# Shaping a nanobody against an HNH motif protein

The target is the HNH endonuclease signature motif containing protein from Heyndrickxia oleronia.

Target sequence: MRLFKVNGVDMYKCESCGTLFEFDHRSKIAVCVSCRPVITPQMKLVNKFRELNAEYIEELAQARIDKSLFSNQKRRARLANVIDSYTAEQWEFCKRYFNYRCAYCGKYGKLTQDHVKPLSKGGNNTVDNIVPACRSCNCAKHDNELTFWYRNRPFYSPERESKIIEYLTLVASSD

Starting nanobody, numbered sequentially along its chain: DVQLQASGGGSVQAGGSLRLSCVASQNLDSGYVLGWYRQVPGSQRERVALIHDGIALYAGSVEGRFTISRDNAKNSIYLQMNNLKPEDSAVYYCRAFGDDSYWGQGTQVTVSS

Folding the sequences together gives this model.
Amino acid sequence: MRLFKVNGVDMYKCESCGTLFEFDHRSKIAVCVSCRPVITPQMKLVNKFRELNAEYIEELAQARIDKSLFSNQKRRARLANVIDSYTAEQWEFCKRYFNYRCAYCGKYGKLTQDHVKPLSKGGNNTVDNIVPACRSCNCAKHDNELTFWYRNRPFYSPERESKIIEYLTLVASSD
Amino acid sequence: DVQLQASGGGSVQAGGSLRLSCVASQNLDSGYVLGWYRQVPGSQRERVALIHDGIALYAGSVEGRFTISRDNAKNSIYLQMNNLKPEDSAVYYCRAFGDDSYWGQGTQVTVSS
């Protein structure tokens, strides 16, 4: 199975019809939706059981990610000699405000902490500089300026950009 | 056009408690972020606490002492302030943020040593 990058998004080529489709890290399915086999009644029961457990497993996976994020971000902030005051409670509020979606592409999934102004460029590890981002968006942005990077994405949304700005203003210490 | 009315301020000795209330003129859905801010003359308005969909966020200086809560049935938010200190003296404002941002009138809190 071959992985392709299309506009920074990981894509697979369907082994049946050749259609490019977005990689699903949970399922690792090698064929697009159109080429998947017909779901039998027995398979529907298995899928329902997986759905009932999937929320819990995703919560555990995000909790493990969050633990690693906080340890890593504190180390990075110390090395960059910037302010570090970000807490787990602030991160939970942040994720809820964005409906547990990536602030940039809007997709559900595992969330990482994106520093809007990168730590490498003097951005602080503080509530007014962090938004939730999927790993793909966070890696693609890296240390680029938010405005130019985001507005050049195929998934650019002025509404999501406004939500980012409104959120960062809302959570700032001073008005 | 939401109207916010804050009350519950007053004078108290250090170590005391106060409970601020803020009543909205209409129902606010869970999408609104509600909060309390405070201002000392000559300073910028400072974020004290926010609440959104049951999840609260606090300023570091008040964490563990203050509790924000929301009563949807009464269109109200509250700030329970315990173990008050002289540096908590300020005018306290409630805020509702949704499509627009709405502010209540201030209520004075004065904490004497």

Every structure and binding outcome here is a prediction, computed rather than measured.

## CDR2 beside target Q90 and F93

Binder L57, in CDR2, rests against target Q90 and F93. Does L57D make a better or a worse binder?

Prediction: A far worse one, so the starting design remains the current lead. No reliable pose emerges. A likely reason is that aspartate removes hydrophobic contact and puts a charge beside an aromatic ring, where shedding water is costly.

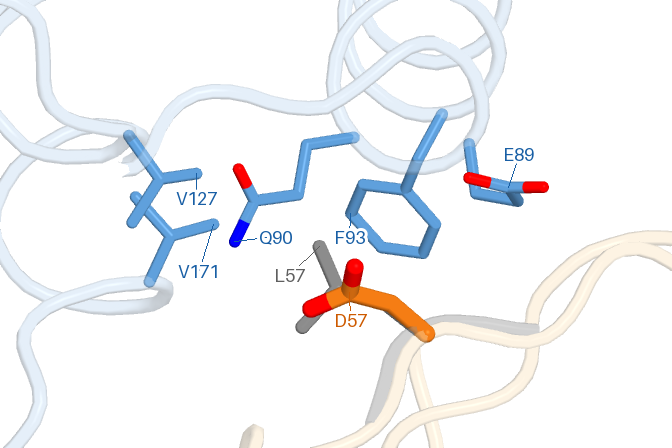
L57D is overlaid on the earlier pose near target Q90, F93 and V171, with the old side chain gray, the new one orange and target residues blue. Here and below, any dashes link polar atoms that lie close in one sampled model; the text follows the consensus of the predictions, so the two can differ.

Is it correct to say that L57M, replacing that same leucine against target Q90 and F93, outperforms the current lead?

Prediction: It does, and this candidate becomes the current lead. M57 keeps both contacts and adds target V171. Methionine is longer and more flexible, which probably lets it cover more of this hydrophobic patch.

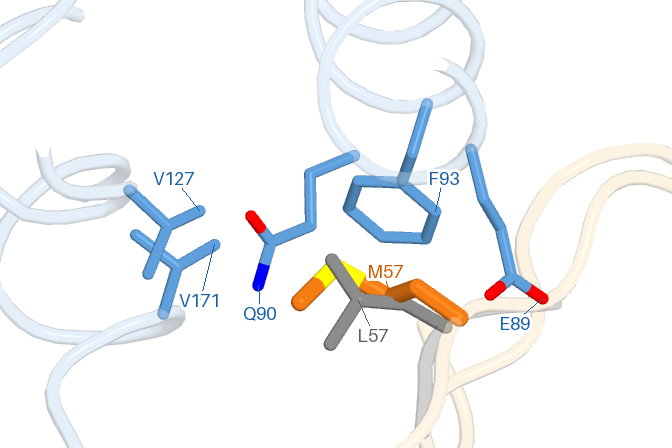
L57M is shown with target Q90, F93 and V171.

## CDR1 and CDR3 near target R96 and L170

Binder G31, in CDR1, has no steady target contact, while F97, in CDR3, lies against target E166 and L170. Does a candidate with G31N and F97V hold on more tightly?

Prediction: Seemingly yes, and both replacements join M57 in the current lead. N31 only grazes target R96, and V97 only grazes target L170. Such light contacts do not explain the gain, and neither replacement can be credited alone.

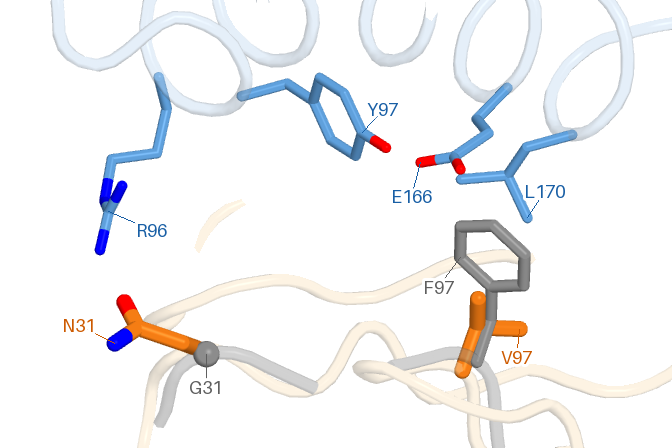
G31N and F97V are shown with target R96, Y97, E166 and L170.

## Along the target helix from E89 to Y97

Binder M57 touches target Q90, F93 and V171. What is the impact of M57W on binding strength?

Prediction: It falls sharply, and M57 stays. The candidate cannot be placed with confidence. Tryptophan is hydrophobic too, but its rigid double ring may be too bulky for a space that suits a flexible chain.

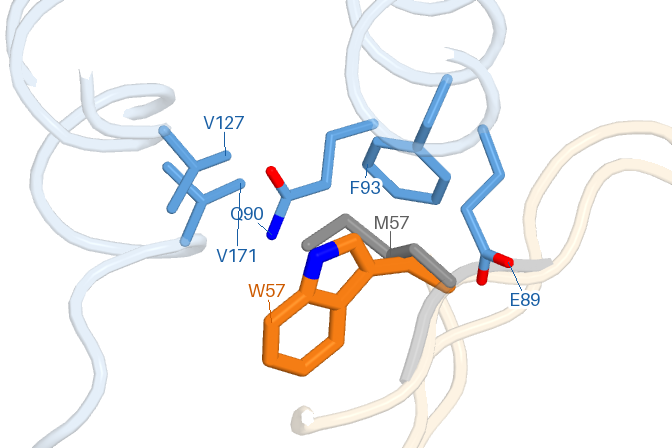
M57W is overlaid on the earlier pose near target Q90, F93 and V171.

Binder I55, in CDR2, sits against target E92, F93 and R96. What consequence does I55L have for binding?

Prediction: Essentially none, and the current lead keeps I55. L55 retains only R96, and elsewhere binder Q44 loses its contact with target S174. The position seems to tolerate a similar aliphatic residue, though the contacts do not explain why these losses cost so little.

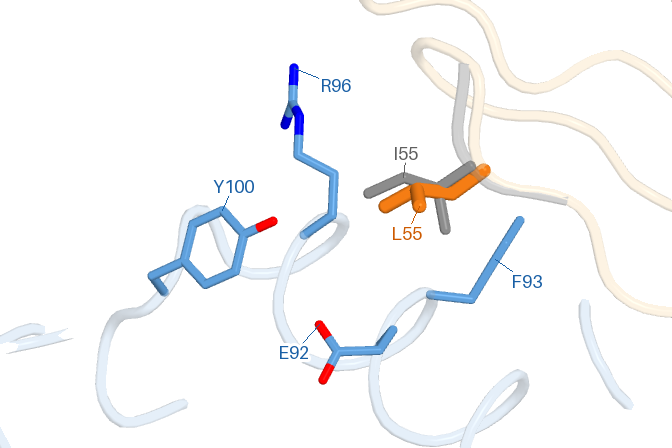
I55L is shown with target E92, F93, R96 and Y100.

Binder I51, also in CDR2, just brushes target F93. Would you expect I51V to give a better or a worse binder?

Prediction: Neither; it stays comparable, and I51 is retained. V51 brushes F93 in the same way, suggesting that the missing carbon contributes little to the interface.

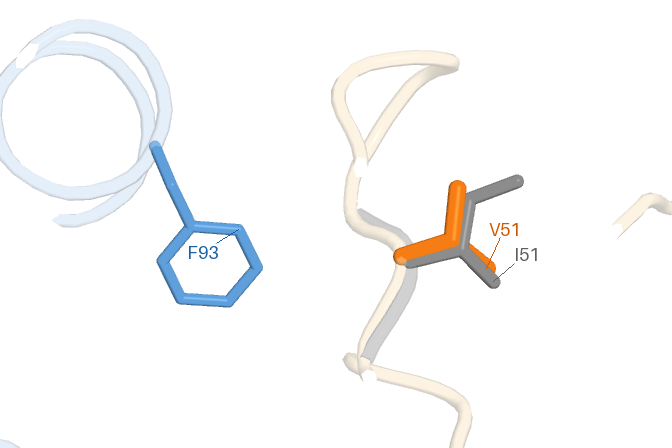
I51V is shown with target F93.

Binder M57 meets target Q90, F93 and V171, while binder R95, in CDR3, lightly touches target L170 and D175. Is it fair to say that M57Q with R95N outperforms the current lead?

Prediction: No; it underperforms by a wide margin, and neither replacement is kept. There is no dependable pose to inspect. Glutamine's polar amide may suit the hydrophobic patch poorly, or losing the arginine may unsettle CDR3. The pair leaves these possibilities unresolved.

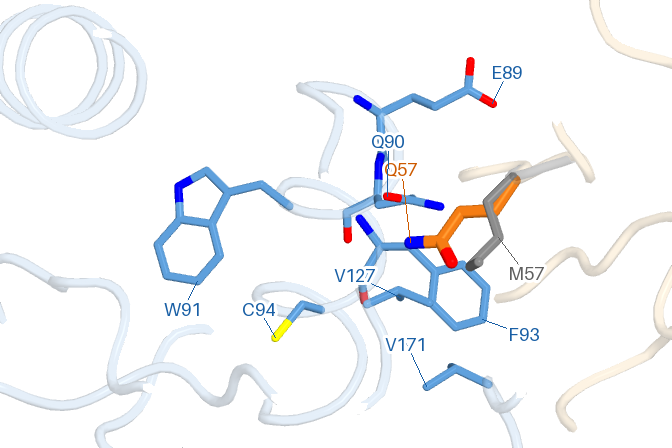
M57Q is overlaid on the earlier pose near target Q90, F93 and V171.

Binder H52, in CDR2, nestles against target F93, R96 and Y97. Does the H52D candidate grip the target more tightly?

Prediction: Seemingly not; its grip loosens greatly, and H52 stays. D52 still touches F93 and R96 but loses Y97, and it forms no salt bridge with the arginine. A short, charged side chain is probably a poor match for this aromatic surface, even with an opposite charge nearby.

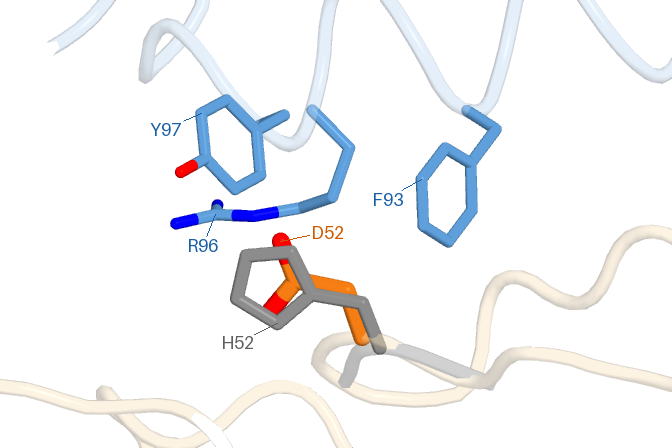
H52D is shown with target F93, R96 and Y97.

Binder I55 contacts target E92, F93 and R96, and its CDR2 neighbor A56 scarcely reaches target E89. How do I55K and A56I together affect binding strength?

Prediction: It drops steeply, and the current lead stands. The pose is too uncertain to assign contacts. Lysine could in principle pair with E92, but it might be repelled by R96, and the larger isoleucine might crowd the loop. Either replacement could be responsible.

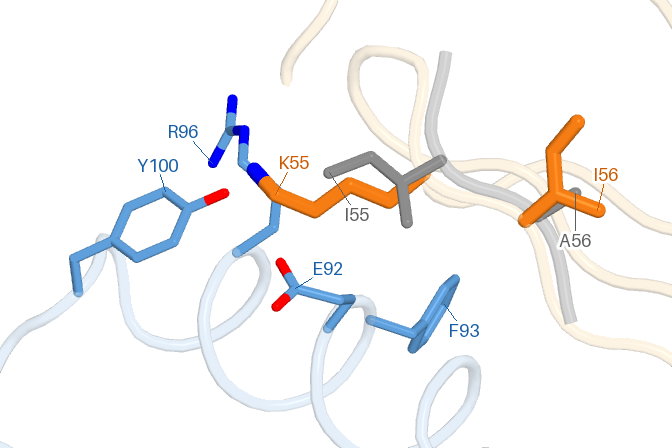
I55K and A56I are overlaid on the earlier pose near target E92, F93 and R96.

## Around target R96, Y97 and L170

Binder S30, in CDR1, makes only glancing contact with target R96. What does S30A do to binding?

Prediction: Binding becomes weaker, so S30 remains. A30 has no steady contact with the target. The serine hydroxyl may help shape the loop or suit its watery surroundings, though so faint a contact cannot establish the reason.

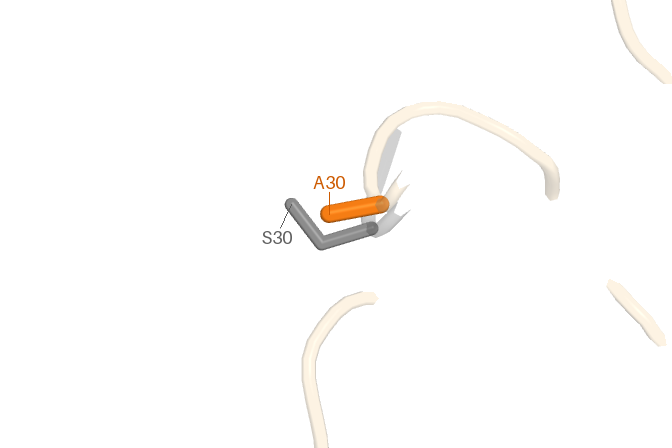
S30A is shown with no target residue close enough to be drawn.

Also in CDR1, binder N31 grazes target R96, and binder V33 rests on target Y97 and L170. Do N31Q and V33A make a better or a worse binder?

Prediction: A much worse one, and both are dropped. No trustworthy pose results. Alanine may leave a gap where valine meets the target, but the longer glutamine could also contribute to the loss.

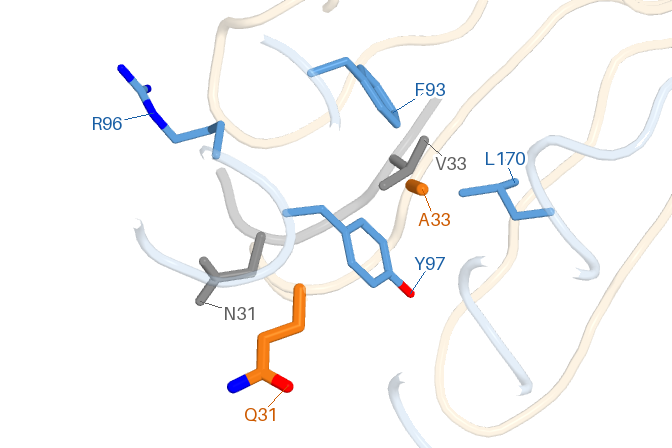
N31Q and V33A are shown with target F93, R96, Y97 and L170.

Binder V97, in CDR3, only just reaches target L170. Is it correct to say that V97I outperforms the current lead?

Prediction: No; it falls far behind, and V97 stays. Yet I97 makes fuller contact with L170, so the contacts do not explain the result. More local packing need not improve the complex as a whole.

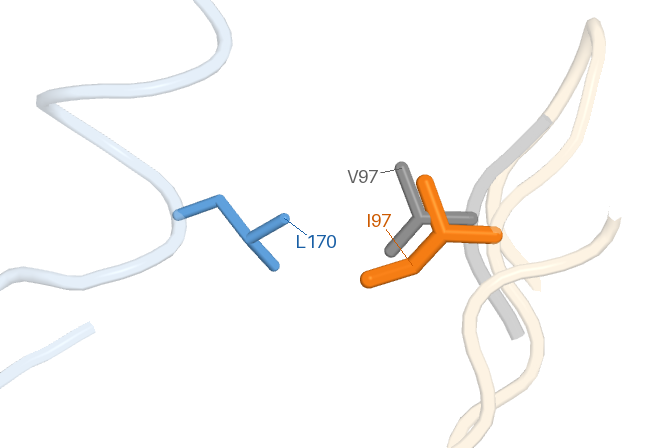
V97I is shown with target L170.

## Target F93 and its neighbors

Binder V33 lies against target Y97 and L170, and binder M57 against target Q90, F93 and V171. Does a candidate with V33F and M57Y hold on more tightly?

Prediction: Seemingly not; its grip is far looser, and neither is carried forward. Its placement is uncertain. Two added rings may overcrowd the interface, which would agree with M57W, although their separate effects are unknown.

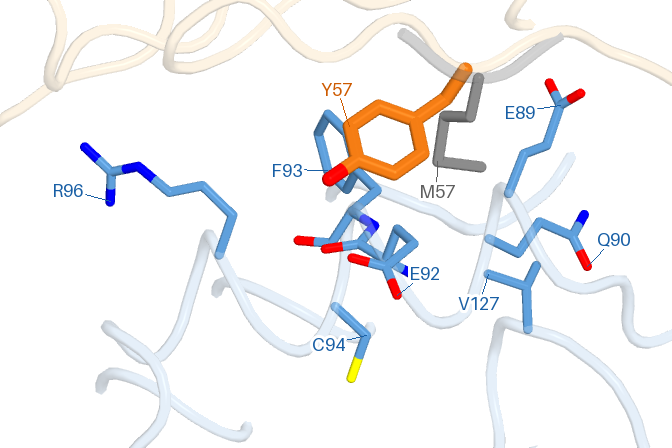
M57Y is overlaid on the earlier pose near target E89, Q90 and F93.

Binder Y58, in CDR2, skims target E89. What impact does Y58W have on binding strength?

Prediction: It is about unchanged, and Y58 is retained. W58 settles more fully against E89. There appears to be room for a larger ring here, but covering a charged glutamate probably offers little reward.

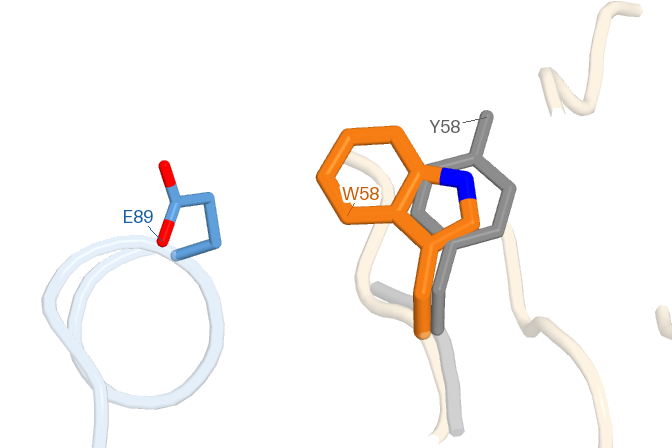
Y58W is shown with target E89.

Binder H52 sits among target F93, R96 and Y97. What consequence does H52L have for binding?

Prediction: Binding becomes stronger, and this candidate becomes the current lead. L52 keeps all three contacts, while target R96 gains hydrogen bonds with binder N31 and the backbone of binder S30. Leucine plausibly suits the two aromatic rings better than the more polar histidine, and it may let R96 settle toward CDR1.

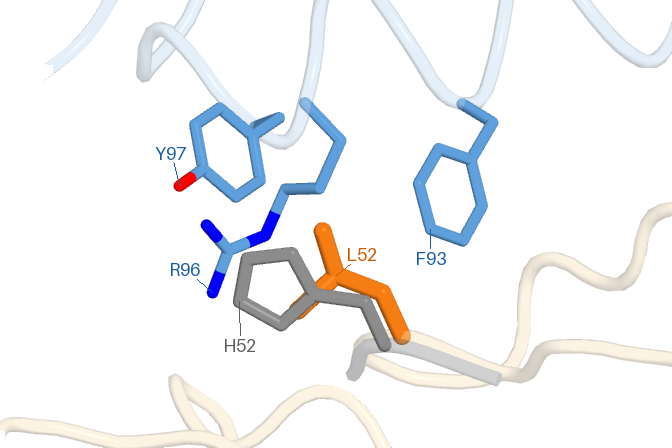
H52L is shown with target F93, R96 and Y97.

Binder I51 brushes target F93, and binder L52 now contacts target F93, R96 and Y97. Would you judge the candidate with I51H and L52V a better or a worse binder?

Prediction: A worse one, so I51 and L52 stay. H51 still brushes F93, while V52 keeps F93 and R96 but loses Y97. Aspartate at 52 loses the same contact, suggesting that reach matters, though I51H may share the blame.

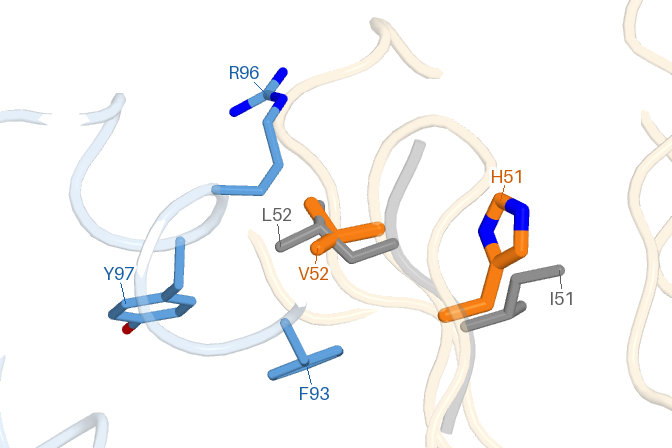
I51H and L52V are shown with target F93, R96 and Y97.

## The whole interface

The best design overall carries G31N, H52L, L57M and F97V. It is predicted to bind far better than the starting nanobody, and its interface is modeled with confidence.

Final sequence: DVQLQASGGGSVQAGGSLRLSCVASQNLDSNYVLGWYRQVPGSQRERVALILDGIAMYAGSVEGRFTISRDNAKNSIYLQMNNLKPEDSAVYYCRAVGDDSYWGQGTQVTVSS

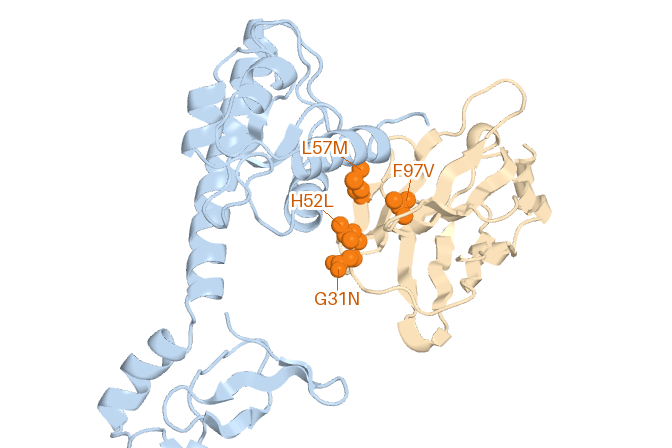
The final complex is shown with the target pale blue, the binder pale orange and the side chains that differ from the start as orange spheres.

The predictions favor medium-sized hydrophobic side chains over target F93, Y97, L170 and V171. Binder V33, L50, L52, I55 and M57 supply them. The clearest preferences are for methionine at 57, which reaches target V171, and leucine at 52, which spans target F93, R96 and Y97. Binder position 55 accepts isoleucine or leucine, while 51 and 58 tolerate the conservative replacements tried.

Polar contacts surround this patch. Target R96 forms a salt bridge with binder D53 and hydrogen bonds with binder S30 and N31. In the binder's framework, Q44 rests on target S174, R45 and R47 pair backbone to backbone with target D175 and S173 respectively, and R47 also hydrogen bonds to the backbone of target V171. These framework residues, like binder L50 and D53, are never varied, so their value is inferred from the modeled structure alone.

The predictions disfavor aspartate at binder positions 52 and 57, tryptophan at 57, alanine at 30, and isoleucine in place of valine at 97. Paired replacements warn, less conclusively, against shrinking or enlarging binder V33, and against valine at 52, lysine at 55, and glutamine or tyrosine at 57. They favor a closely fitting nonpolar center, with polar partners for target R96 at its edge.